The target was a DUF6415 family natural product biosynthesis protein from Streptomyces.

Target sequence: MTATRPGVDAMEVHALITEALGATGVLPPHARLAELDEQLREEINRLIPIVRDKSDHTELRSRDWYALQQAADHAEDSLTYKLDEQPLAGALHVAELARRLCALQQAEGAKA

Starting binder sequence: SEEEGGEPSPEQKERIKRELMRIMAFLIKFIFRAKSPKGLALLKEQLEKIKNAKPKNMKEAKAAREESRRVVEEAVAQ

In silico complex, binder last:
């Protein structure tokens, strides 16, 4: 157990990720996909600067530095796409955001 | 590890350059997807600011990154 955040429940984030990763199988209605999209973006936006700050204290061009930068870069790229109105494309999108969030969480914890 | 006094080393200069290039790439992606004329204008103005920026250390480069993130948030809200 690590002290991680003011005001955000780690169990809520885990549940969010779990639901989003399963979205292509469940195919939730668009309204639910929109809620997942918003919540995933919020957490991704919170973690990106944390991961980038850790890379500032990591040896330039080391394996670890590259992994930190890549996690942040991939997450930022995913933020540039909008939730698709087509149900399967929307589900694929939120599942991708969830995978990027998982990678950010892993990158954040790997240095602690 | 926190502040860099004086002149940046070659490695630090490279970190600064890469950060600026990533900020520009970030802004450009939002520019291509902008839906609001006001949001687009904010993003283009920030891009020009970053293109002309001369941060002296990573602290200043990080401040530019944070400013650009705030500009994106405002632009999307437009």
């Amino acid at each position: 157990m690590t002290a991680t955040r003011p005001g955000v429940d780690a169990m809520e984030v885990h549940a969010l990720i779990t639901e989003a990763l399963g979205a292509t199988g469940v195919l939730p209605p668009h309204a639910r996909l929109a809620e997942l999209d918003e919540q995933l973006r919020e957490e991704i936006n919170r973690l990106i600067p944390i991961v980038r700050d850790k890379s500032d204290h990591t040896e330039l061009r080391s394996r670890d530095w590259y992994a930190l930068q890549q996690a942040a870069d991939h997450a930022e790229d995913s933020l540039t796409y909008k939730l698709d109105e087509q149900p399967l494309a929307g589900a694929l999108h939120v599942a991708e955001l969830a995978r990027r969030l998982c990678a950010l969480q892993q990158a954040e914890g790997a240095k602690a | 590890s926190e502040e860099e006094g004086g002149e940046p080393s070659p490695e630090q200069k490279e970190r600064i350059k890469r950060e600026l290039m990533r900020i520009m790439a970030f802004l450009i992606k939002f520019i291509f997807r902008a839906k609001s004329p006001k949001g687009l204008a904010l993003l283009k103005e920030q891009l020009e600011k970053i293109k002309n920026a001369k941060p002296k250390n990573m602290k200043e480069a990080k401040a530019a990154r944070e400013e650009s993130r705030r500009v994106v948030e405002e632009a999307v809200a437009q």

All structures and effects on binding described here came from computational predictions, not from measurements.

## Design 1: R33E and K35Y

Next to the starting sequence, the R33E/K35Y variant was predicted to bind the target less well. The edits reversed a charge in the binder's first helix and replaced a loop lysine with an aromatic residue. Neither binder had a reliable placement on the target, so no contact could explain the decline, and the starting sequence remained the parent.

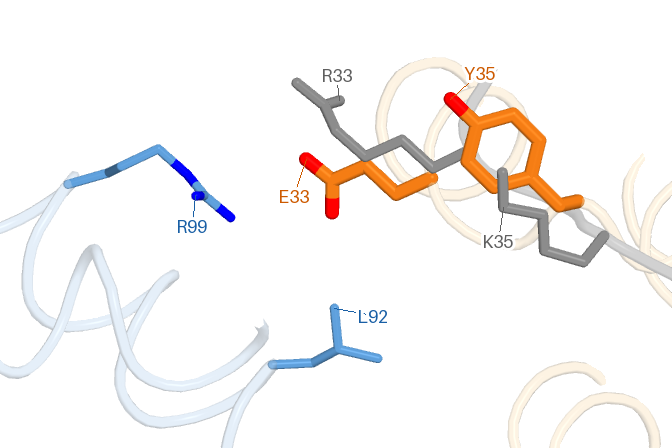
R33E and K35Y near target L92 and R99, with the old binder laid onto the new pose, old side chains in gray, new ones in orange and target residues in blue. Here and below, any dashes link polar atoms that lie close in one sampled model; the discussion ignores those that don't recur across predictions.

## Design 2: E11D and R65Y

In silico, E11D with R65Y left affinity about the same. The binder's first helix received a shorter acid, and its third exchanged a positive charge for a ring. The binding mode stayed uncertain, and the edits were not kept.

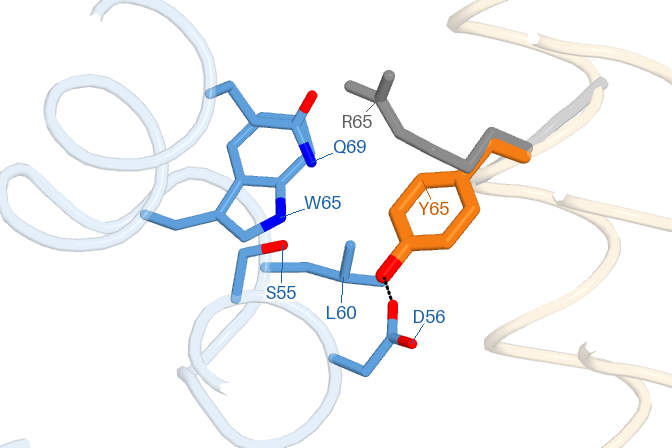
R65Y near target S55, D56, L60, W65 and Q69, with the old binder laid onto the new pose.

## Design 3: R15L and K62E

When R15L and K62E were introduced, predicted binding weakened. The binder lost a positive charge in its first helix and had another reversed in its third. With no settled interface to inspect, the cause was unclear, and the parent sequence stood.

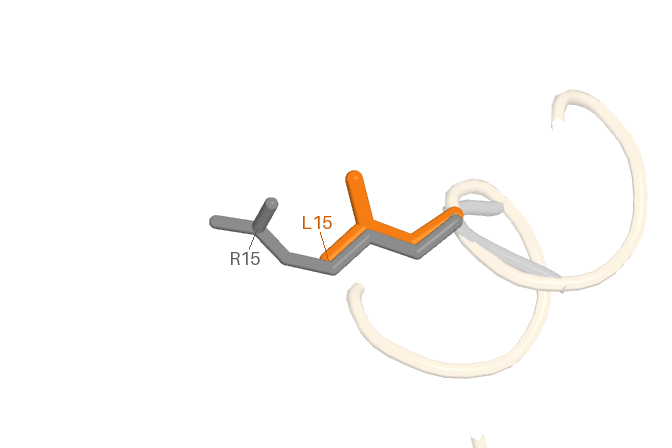
R15L, with the old binder laid onto the new pose and no target residue close enough to draw.

## Design 4: R33F and K62R

The R33F/K62R variant's affinity was estimated to be lower than that of the parent sequence. K62R preserved a charge, whereas R33F replaced one with a hydrophobic ring. The model again could not place the binder with confidence, and both edits were dropped.

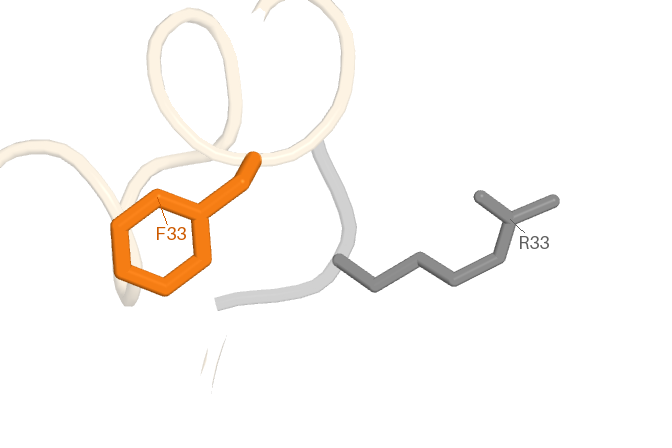
R33F, with the old binder laid onto the new pose and no target residue within drawing range.

## Design 5: R33Q

Next to the parent sequence, the R33Q variant was predicted to bind more weakly, and it was discarded. Glutamine can form hydrogen bonds but lacks arginine's charge and reach. Together with the glutamate and phenylalanine variants, this suggested a preference for arginine at binder position 33, though no dependable contacts showed why.

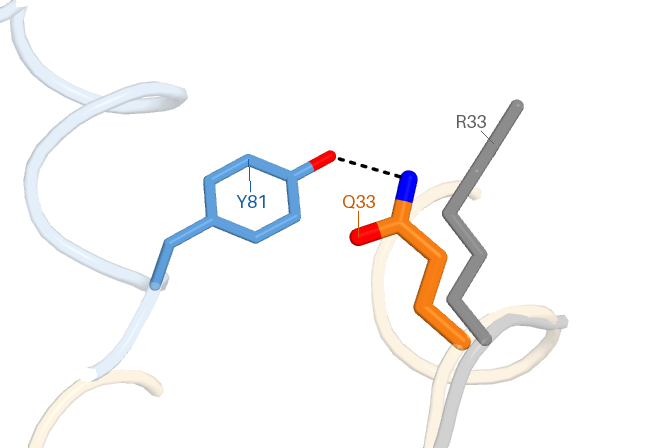
R33Q near target Y81, with the old binder laid onto the new pose.

## Design 6: R22K and K29E

In silico, R22K with K29E lowered affinity. Both lay in the binder's first helix, one keeping a positive charge and the other reversing one. The pose remained unresolved, so the loss went unexplained, and neither edit was retained.

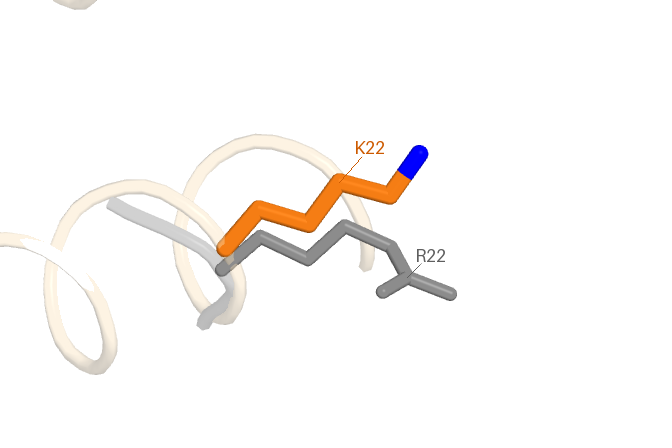
R22K, with the old binder laid onto the new pose and no target residue near enough to show.

## Design 7: K62E

When K62E was introduced alone, modelled binding weakened, and the edit was rejected. This isolated a cost of exchanging lysine for glutamate in the binder's third helix. An electrostatic cause was plausible, but the uncertain placement identified no target partner.

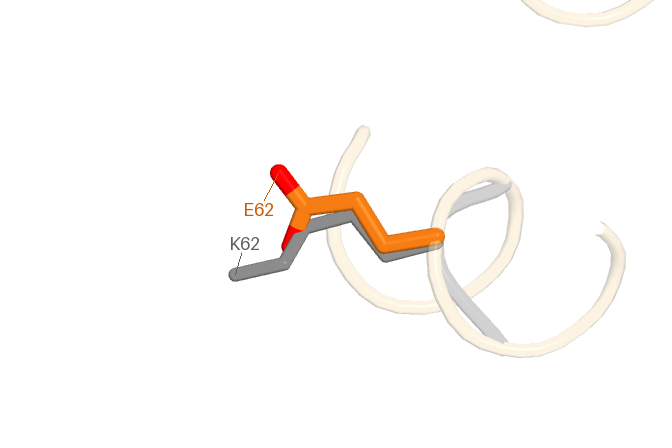
K62E, with the old binder laid onto the new pose and no target residue close enough to draw.

## Design 8: R22V and R69H

The R22V/R69H variant's affinity was estimated to fall below the parent's. Arginines in the binder's first and third helices gave way to shorter, largely uncharged residues. No trustworthy interface emerged to account for the result, and the parent sequence was unchanged.

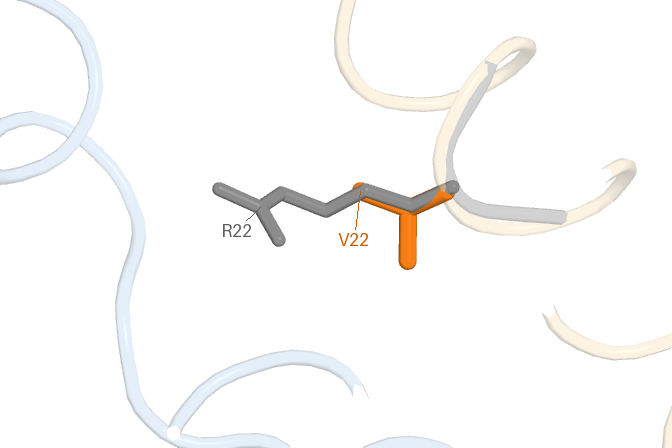
R22V, with the old binder laid onto the new pose and no target residue within drawing range.

## Design 9: R18A and K62E

Next to the parent sequence, the R18A/K62E variant was predicted to bind about equally well. Because K62E alone had been unfavorable, removing R18 from the binder's first helix may have offset its cost. That inference was tentative, since the pose was still unreliable, and the edits were not carried forward.

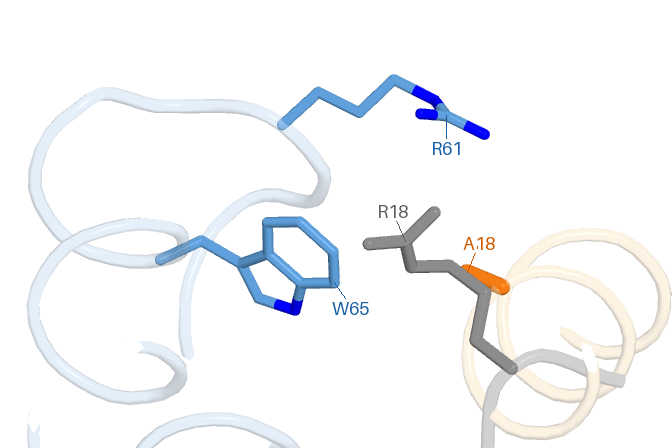
R18A with target R61 and W65.

## Design 10: R22V and R65G

In silico, R22V with R65G reduced affinity. The binder lost two arginines, and glycine tends to destabilize a helix such as the third, where it was placed. Without a credible pose, these possible causes could not be told apart, and the pair was set aside.

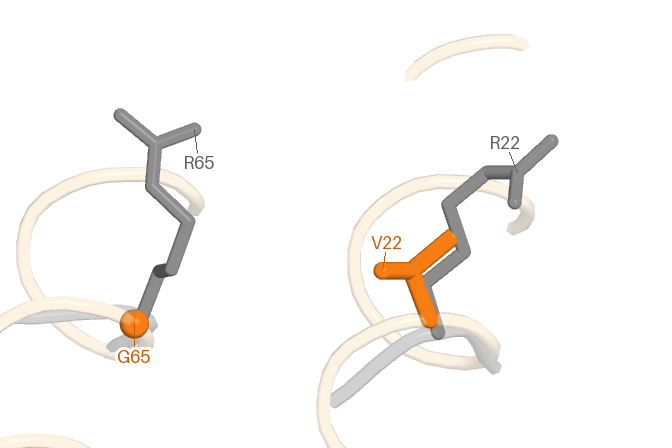
R22V and R65G, with the old binder laid onto the new pose and no target residue near enough to show.

## Design 11: R18F

When R18F was introduced, predicted binding improved. The binder now took a defined position, with F18 lying against target R61 and W65. An aromatic ring can pack with both tryptophan and arginine, whereas the original R18 might have been repelled by target R61. Relief of that repulsion would also fit the apparent benefit of R18A. The R18F variant became the parent sequence.

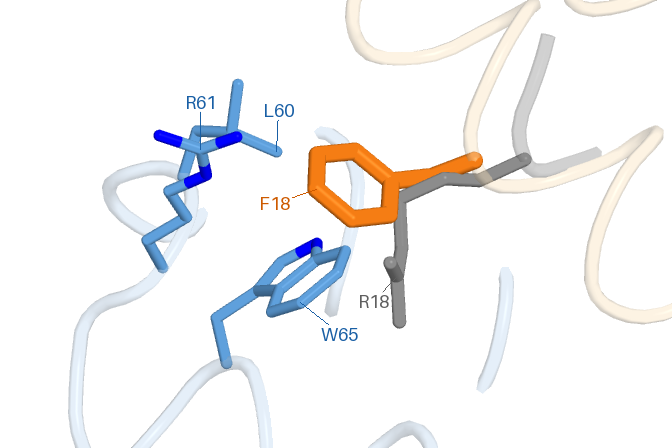
R18F with target L60, R61 and W65.

## Design 12: K62E and V72H

The K62E/V72H variant's affinity was estimated to be far lower than that of the new parent. Binder K62 had formed salt bridges with target D53 and D56, while V72, also in the third helix, had rested on target T80. After the edits, the binder no longer had a well-defined pose. A glutamate facing two aspartates was a likely source of repulsion, consistent with design 7, although the bulkier, more polar H72 could also have contributed. Neither edit was kept.

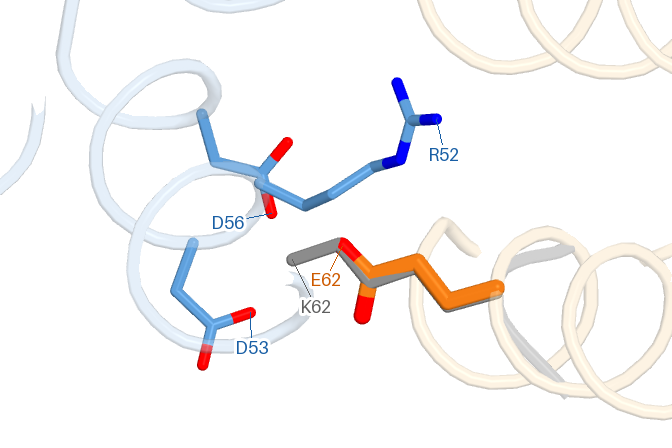
K62E with target R52, D53 and D56, the variant laid onto the earlier design's pose.

## Design 13: R15Y

Next to the parent sequence, the R15Y variant was predicted to bind far more weakly. Binder R15 had hydrogen-bonded to the backbone of target S55 and T58 and packed against L60, where a target helix runs into a loop. With tyrosine, the placement became uncertain. Arginine can donate hydrogen bonds to several backbone carbonyls at once, which tyrosine, like the leucine of design 3, presumably could not reproduce. R15 was retained.

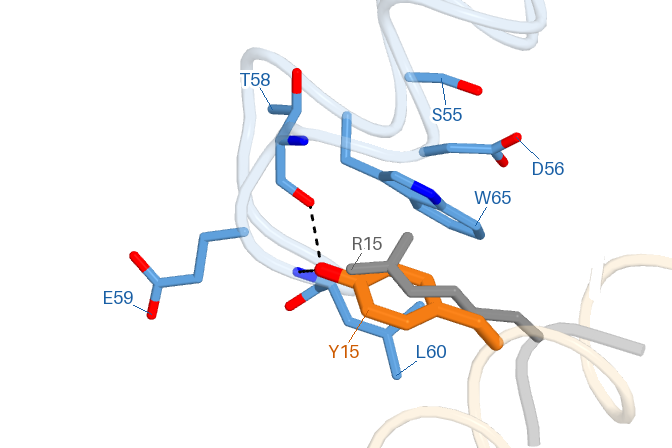
R15Y with target S55, D56, T58, E59, L60 and W65.

## Design 14: F18W and K62R

In silico, F18W with K62R raised affinity greatly. Binder W18 kept the contacts of F18 with target R61 and W65 and also reached L60, probably because of its larger ring system. R62 retained the salt bridge to target D56 and packed against R52, but lacked the lysine's bridge to D53. Elsewhere, binder V76 met target T80, and binder E14 lost its salt bridge to target R61. The gain could not be assigned to either edit alone, and both entered the parent sequence.

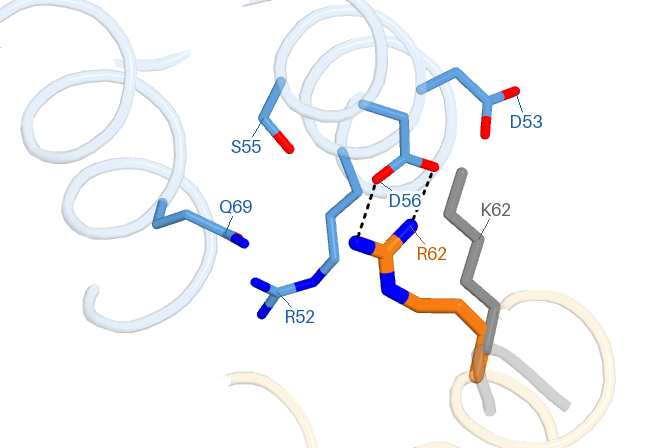
K62R with target R52, D53, S55, D56 and Q69.

## Design 15: M21I and F30L

When M21I and F30L were introduced into the first helix, modelled binding improved. Binder position 21 made no persistent target contact with either side chain. F30 had packed against target T80 and Y81, whereas L30 touched only T80. Binder R33 gained hydrogen bonds to the side chain and backbone of T80, and F26 also reached that residue, while V76 lost contact with it. The smaller leucine may have made room for its neighbors, though an indirect effect of I21 was also possible. Both edits were carried forward.

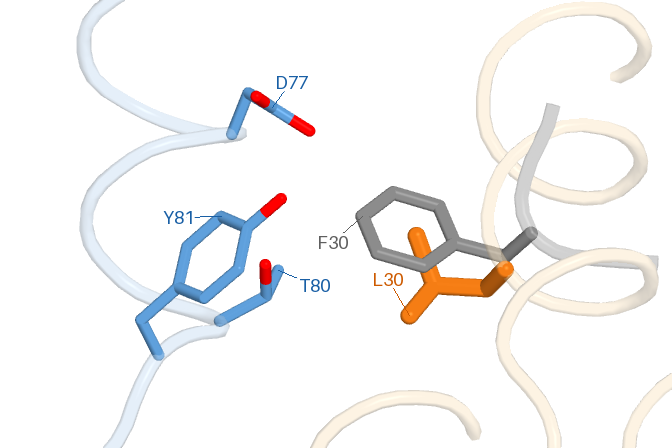
F30L with target D77, T80 and Y81.

## Design 16: E14D and E19D

The E14D/E19D variant's affinity was estimated to be higher than the parent's, and both edits were kept. Shortening these first-helix acids reduced their own contacts: binder position 14 now only grazed target L60, and position 19 lost its faint contact with Q69. Meanwhile, binder R15 gained a hydrogen bond to the backbone of target D56. Binder R22 exchanged its salt bridge to target D73 for one to E76 and packed against R52 instead of Q69, while F26 left T80. The benefit may therefore have come from a resettling of the helix, with neither edit's share established.

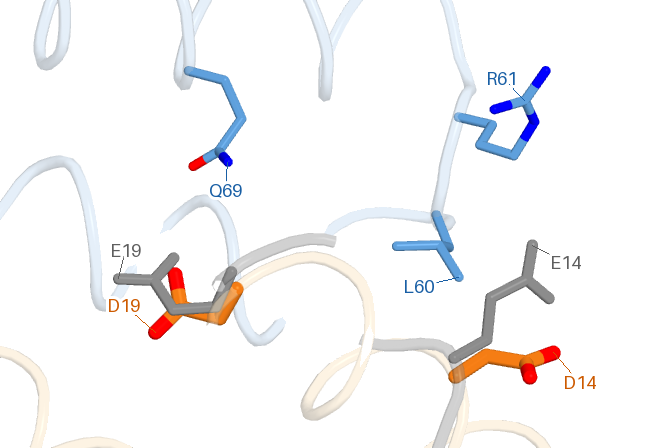
E14D and E19D with target L60, R61 and Q69.

## What the target wanted from a binder

Design 16 was the best overall, with a confidently modelled interface and far stronger predicted binding than the starting sequence. It carried E14D, R18W, E19D, M21I, F30L and K62R.

Final binder sequence: SEEEGGEPSPEQKDRIKWDLIRIMAFLIKLIFRAKSPKGLALLKEQLEKIKNAKPKNMKEARAAREESRRVVEEAVAQ

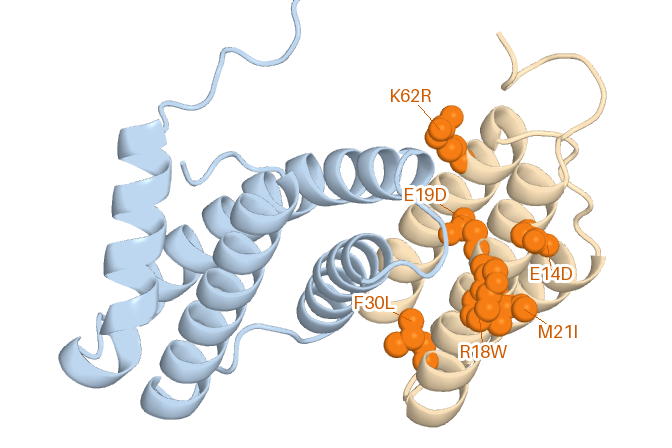
The final complex, with the target in pale blue, the binder in pale orange and side chains that differ from the start as orange spheres.

The predictions favored an aromatic residue at binder position 18, finally a tryptophan against target L60 and R61. Beside it, they favored arginine at position 15, which hydrogen-bonded to the backbone of target S55, D56 and T58.

They also favored positive side chains opposite the target's helical acids. In the final model, binder R62 paired with target D53 and D56, R65 with D56, R22 and R69 with E76, and K29 with D77, although R22 also lay close to the like-charged target R52. Binder R33 hydrogen-bonded to target T80 and packed against Y81. Hydrophobic binder residues completed the interface, with L30 and V76 on target T80, F26 on E76 and D77, and M58 on D56. Most of these positions were never varied alone, so their individual importance remained uncertain.

The predictions argued most clearly against tyrosine at binder position 15 and glutamate at position 62. Replacing R33 was also disfavored, though only in designs without a reliable pose. Positive charge was not useful everywhere: at position 18, facing target R61, a ring was preferred to arginine.